The target was a bacterial protein-lysine N-methyltransferase.

Target sequence: MAQKIPAKALRQPRFLKVRRSRFHGLGVFTSRAVPAGTLLLEYLGERITHAEAAERYYASPEPDAFVLLFTVNRSTVIDGGVGGRAARYVNHSCDPNCEADEIDGRIFITSIRDIPAGAELTYDYNMEAPQPLPRDWRRRYACRCGAGRCRGTMVIRPRQRRRRRSTAPAKQHRRQPR

Starting minibinder sequence: MGVFEWQEKVYDLLEKNVTDEMDEKTLIWMDEYYEKGIEPKEAFEKLKKKLKKIGYKDKKPTQ

The predicted pose of the binder on its target:
Amino acid sequence: MAQKIPAKALRQPRFLKVRRSRFHGLGVFTSRAVPAGTLLLEYLGERITHAEAAERYYASPEPDAFVLLFTVNRSTVIDGGVGGRAARYVNHSCDPNCEADEIDGRIFITSIRDIPAGAELTYDYNMEAPQPLPRDWRRRYACRCGAGRCRGTMVIRPRQRRRRRSTAPAKQHRRQPR
Amino acid sequence: MGVFEWQEKVYDLLEKNVTDEMDEKTLIWMDEYYEKGIEPKEAFEKLKKKLKKIGYKDKKPTQ
């Protein structure tokens, strides 16, 4: 059954707080138990074109500015660095307790398992690698979420187009830019 | 200074002096100050003033 979403921007529940993350930086925590399937946050921010998003990333000295950009669809990106509220603080995990989904042009964060009181919210960013890929991308976008199936990175690696040759370098996995 | 570094600097000052948790009102004010280019220490002083008006108190110094 489709989850009902509010007509106006979703207000941050009072039981969600931003504080120091166990992993890195700041994170979002719940003060009470949250059942699976709970609509928790909306990813708010300035709605811009993909061209403008690329321009902002290119102009920014902050290597993590790319992480605040959330692709909505072919025409729209949300820049969570502008009015992003709590959702922009939700950290990545390779084994998350939440997911982020697009519903009617809006991005919502919903629990995908029961979350105990005091726990930090996370979702898998499923983030496309920035283009061009910085030489230190492994360090910039490293993931240390601690999950048993942790990928070591929060970006999606380029898709490999060819099978490994006996002496060839590691295969690459690419996505088409929009 | 990038937004993540700015946020952590402000949070460090808030954590030491006022509160270790930020609710929606605090995040709204932080967003405003960052967008205006206010440096972390000044943003903290503005936030502290706002928080005290709504009932927060200074933490006691730690030993």

All structures and binding effects described here were computed, not measured.

The first design made the swaps D20Q+L27N in the starting binder, the initial template, and was predicted to impair binding severely. No reliable pose emerged. Binder L27, on helix 2, had packed against target V18, R85, A86 and Y89, whereas loop residue D20 only grazed the target. A small polar amide in that largely nonpolar patch was the likelier problem.

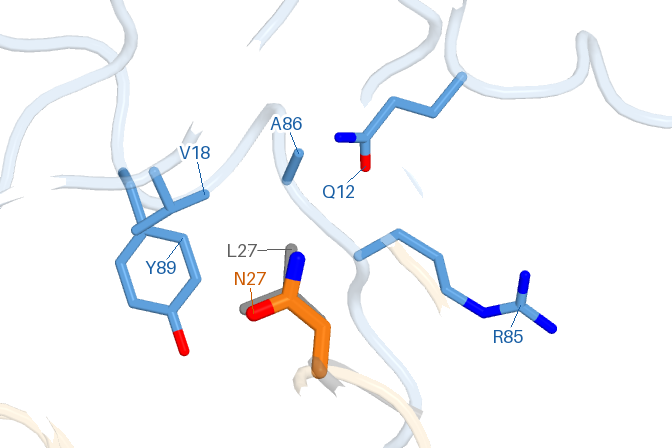
L27N near target V18, R85, A86 and Y89, with the old side chain gray, the new one orange and target residues blue. These views use one predicted model apiece and draw its polar contacts as dashes; the text follows the consensus of the predictions, so the two can differ.

D31P+E35R, both on helix 2, was expected to give a weaker binder. D31 had formed a salt bridge with target R88 and a hydrogen bond to the target's R85 backbone; proline made neither. R35 lost the glutamate's hydrogen bond to target G83, and the pose shifted. Proline may also have strained the helix.

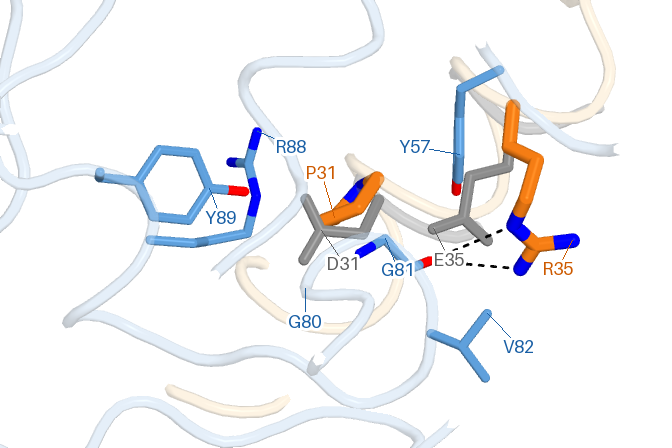
D31P+E35R near target G81, V82 and R88, with the old binder laid onto the new pose.

With E8R+L27Q, binding was predicted to be impaired. Position 8 on helix 1 traded a salt bridge with target R20 for one with target D64. Q27 hydrogen-bonded to target Q12 and A86 but gave up packing on target V18 and R85, suggesting that polar contacts were a poor substitute for leucine's fit.

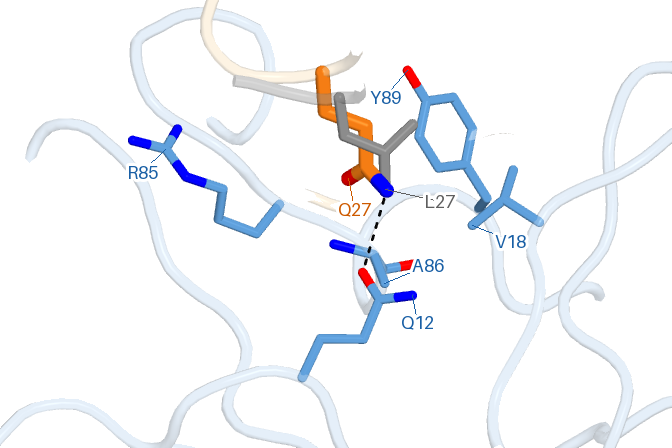
L27Q among target Q12, V18, R85, A86 and Y89.

The design carrying M22R+I28L was expected to be a much weaker binder, and it could not be placed with confidence. In the template, loop residue M22 paired backbone to backbone with target V18 and packed against it, while I28 rested on target R85. An arginine near the target's basic K17 and R19 was plausibly unfavorable, though neither swap was tested alone.

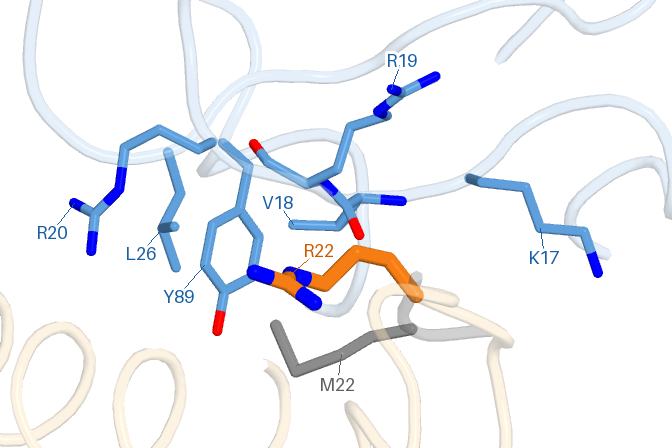
M22R beside target K17, V18 and R19, with the variant laid onto the template's pose.

D23R+E24K was predicted to impair binding greatly and left the pose uncertain. Binder E24 had packed on target Q12 and hydrogen-bonded to its backbone, while D23 brushed target Q12 and K17. Turning two acids into bases beside this positively charged stretch probably introduced repulsion.

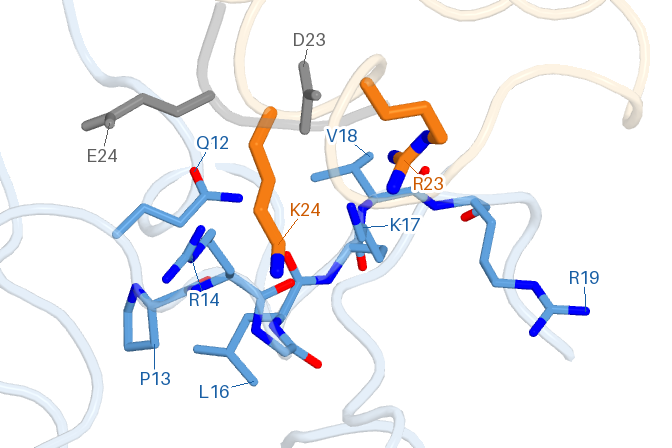
D23R+E24K near target Q12, R14 and K17, with the variant laid onto the template's pose.

G2F+D20A left predicted binding essentially unchanged. F2 added packing on target E62, A65 and L68, but binder D31 and E35 lost their contacts with target G83. A20 skimmed target V18 and R19 as the aspartate had, so that acid appeared dispensable. The starting binder remained the template.

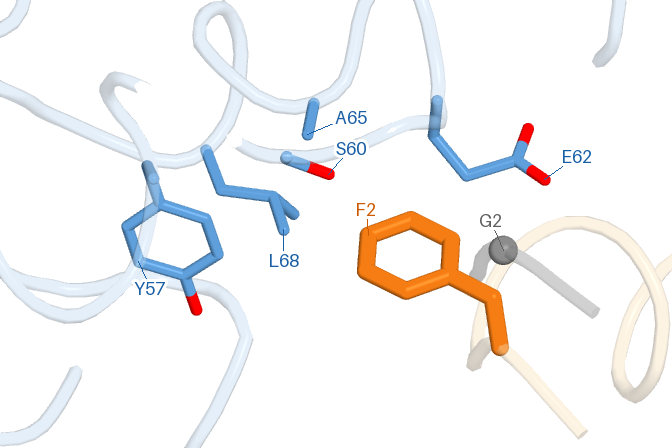
G2F next to target E62, A65 and L68.

F4L+E5K was predicted to improve binding and became the template. F4 had packed on target D64 and L68; leucine kept both and added target E62 and V67. Binder positions 4 and 5 also gained backbone hydrogen bonds with target E62. The smaller side chain may have let the start of helix 1 settle closer, and lysine may have suited this acidic patch better than glutamate.

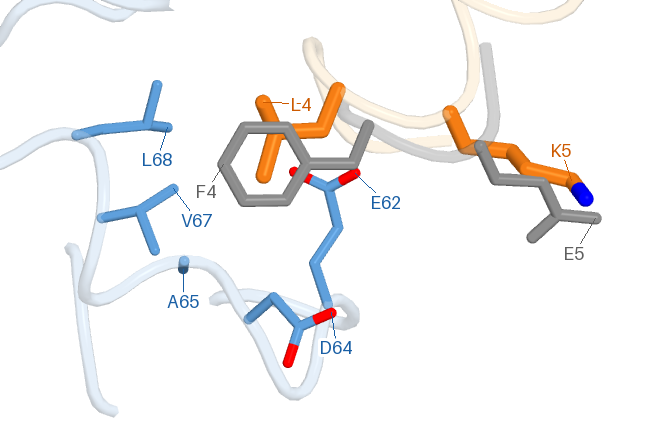
F4L+E5K against target E62, D64, V67 and L68.

V3R+E21W was expected to make a far weaker binder. R3 kept valine's contacts and reached target G81, but W21 lost the glutamate's packing on target K17 and R19. The backbone bond between binder M22 and target V18 also disappeared, suggesting that the binder's loop had loosened from the target strand.

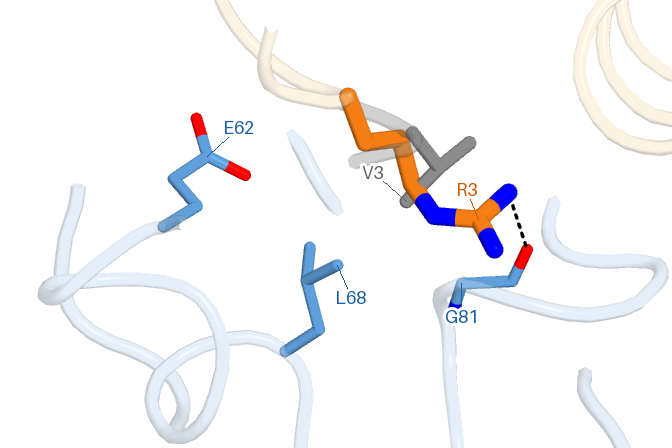
V3R with target E62, L68 and G81.

For Q7V+E21W, predicted binding stayed about level, and the template was kept. V7 packed on target Y89 in place of glutamine's hydrogen bonds to target R88 and Y89. This time W21 stayed against target K17 and R19. Tryptophan was thus tolerable in one setting, and the preceding loss may have depended on V3R or on the pairing.

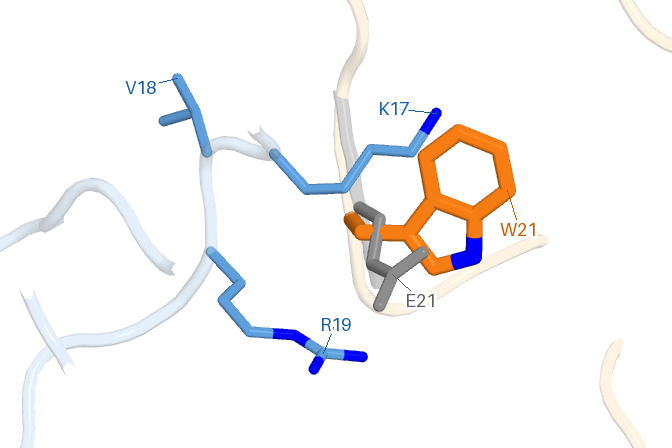
E21W alongside target K17, V18 and R19.

Y11F+D23E was predicted to impair binding sharply. F11 still packed on target R19, R20 and L26 but lacked the hydroxyl that had bonded to the target's R20 backbone. E23 remained marginal, although its binder neighbor E24 lost a hydrogen bond to target Q12. Either loss could have contributed, but such small changes did not clearly explain so large a drop.

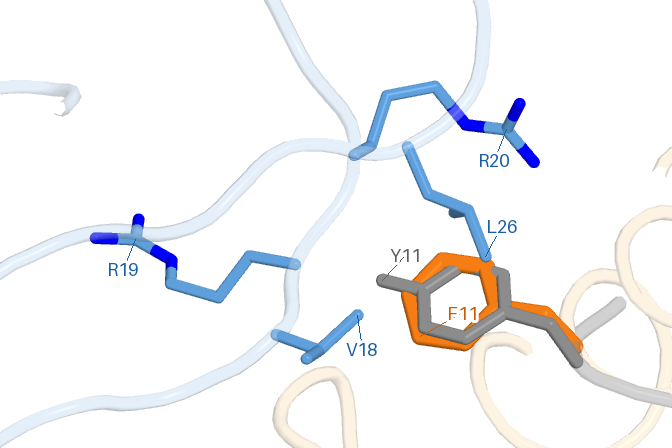
Y11F against target R19, R20 and L26.

The Y34F+I54R design was expected to be a stronger binder, and both swaps were carried forward. Y34 had only grazed target G81, and neither F34 nor R54, on helix 3, touched the target steadily. Elsewhere, binder E21 gained a salt bridge with target K17, D23 packed on that lysine, and D31 regained packing on target G83. Any benefit was probably indirect, and the contacts did not show which swap supplied it.

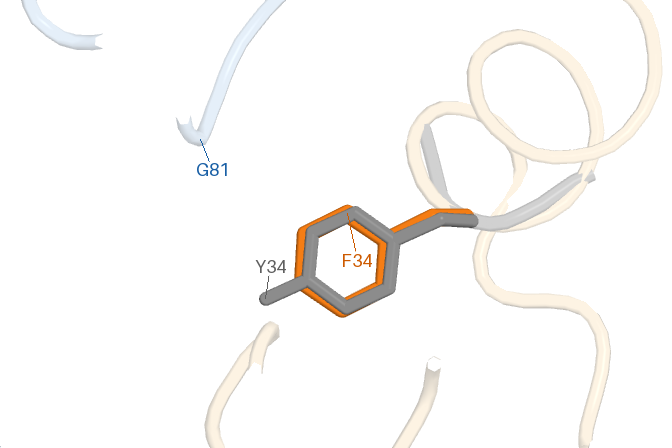
Y34F near target G81.

L4V+K5L+E24L was predicted to impair binding heavily. Binder positions 4 and 5 lost all steady contact with the patch around target E62, perhaps because valine lacked leucine's reach, and the pose moved. L24 found new packing on target L16, K17 and A86 but forfeited a salt bridge with target R11 and the hydrogen bond to target Q12.

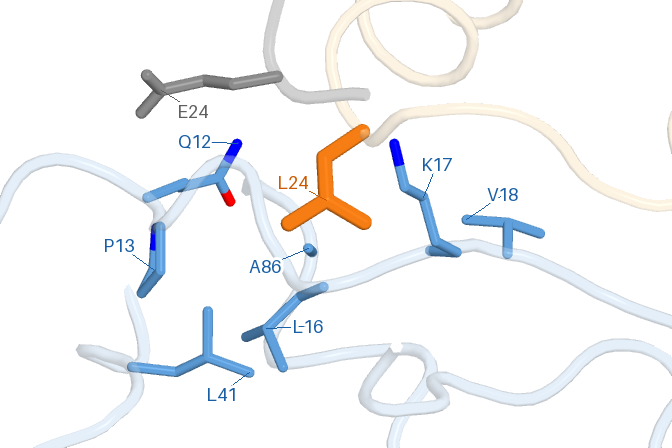
E24L among target Q12, L16, K17 and A86.

From E21I+E24I+D31N, a much weaker binder was expected. The isoleucines retained some packing but lost the salt bridges to target K17 and R11, while position 31 moved its hydrogen bond from the target's G83 backbone to G84. Removing three negative charges probably spoiled the match with this basic surface.

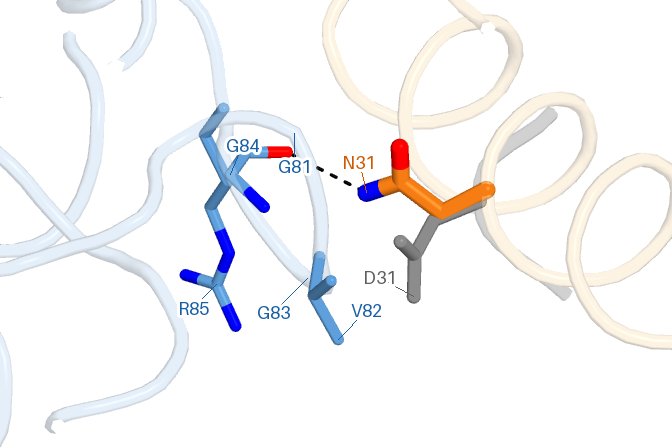
D31N beside target G83, G84 and R85.

E8Y+M30Y made no appreciable difference to predicted binding and was not retained. Y8 exchanged the salt bridge with target R20 for packing on target G25 and L26. Y30 hydrogen-bonded to target Y89, which methionine had scarcely reached, while binder L27 lost its packing on that ring. The gains and losses may have cancelled.

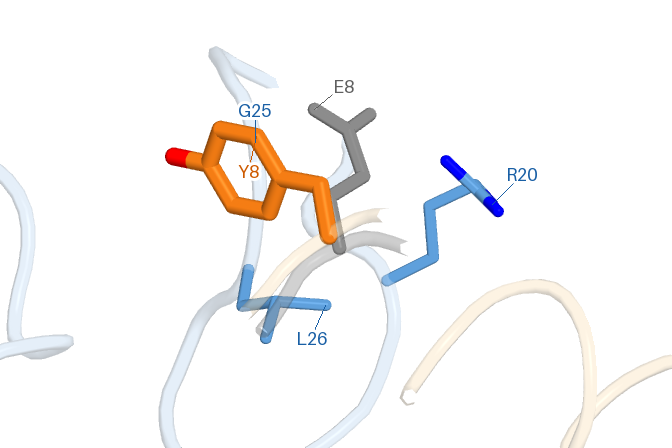
E8Y near target R20, G25 and L26.

Q7A+T19I+E35Q was predicted to improve binding and became the template. A7 gave up hydrogen bonds to target R88 and Y89 but still packed on the latter. Its small size may have made room for binder L4, which now reached target Y89 and moved its backbone bond from target E62 to D64. Q35 hydrogen-bonded to the target's G81 backbone and packed on V82, where the template's glutamate had no lasting contact. Binder position 19 made no steady contact before or after. No single swap could be credited.

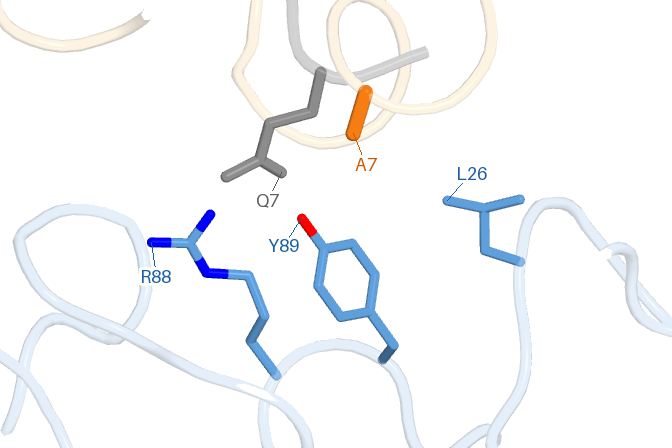
Q7A with target L26, R88 and Y89.

That design was the best overall. It carried F4L+E5K+Q7A+T19I+Y34F+E35Q+I54R and was expected to be a far stronger binder than the starting one.

Final sequence: MGVLKWAEKVYDLLEKNVIDEMDEKTLIWMDEYFQKGIEPKEAFEKLKKKLKKRGYKDKKPTQ

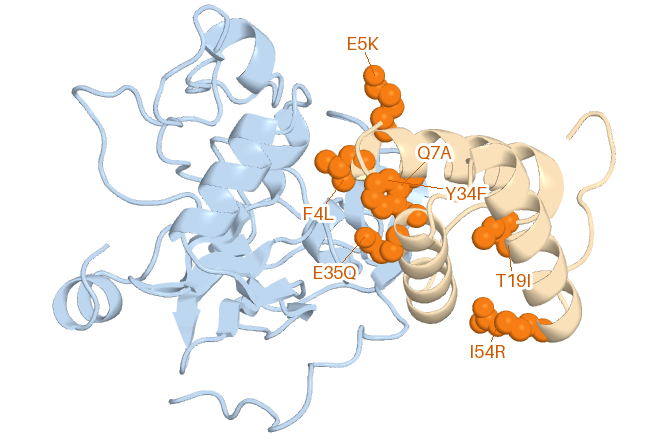
The whole final complex, with the target pale blue, the binder pale orange and side chains that differ from the start as orange spheres.

Overall, the predictions favored nonpolar packing flanked by acids. The packing came from binder L4 on target D64, L68 and Y89, Y11 on target R19, R20 and L26, M22 on target V18, L27 on target V18, A86 and Y89, and I28 on target R85. Among the binder's acids, E8 and D12 met target R20, E21 met target K17 and R19, E24 met target R11 and R85, and D31 met target R88. Lysine at binder position 5, alanine at 7 and glutamine at 35 were favored within their combinations, while positions 8 and 21 each tolerated an aromatic in one pairing.

Although every swap was tested alongside others, the predictions argued against polar residues at binder position 27, valine at 4, phenylalanine at 11, positive charges at 22 to 24, and removal of the acids at 24 and 31.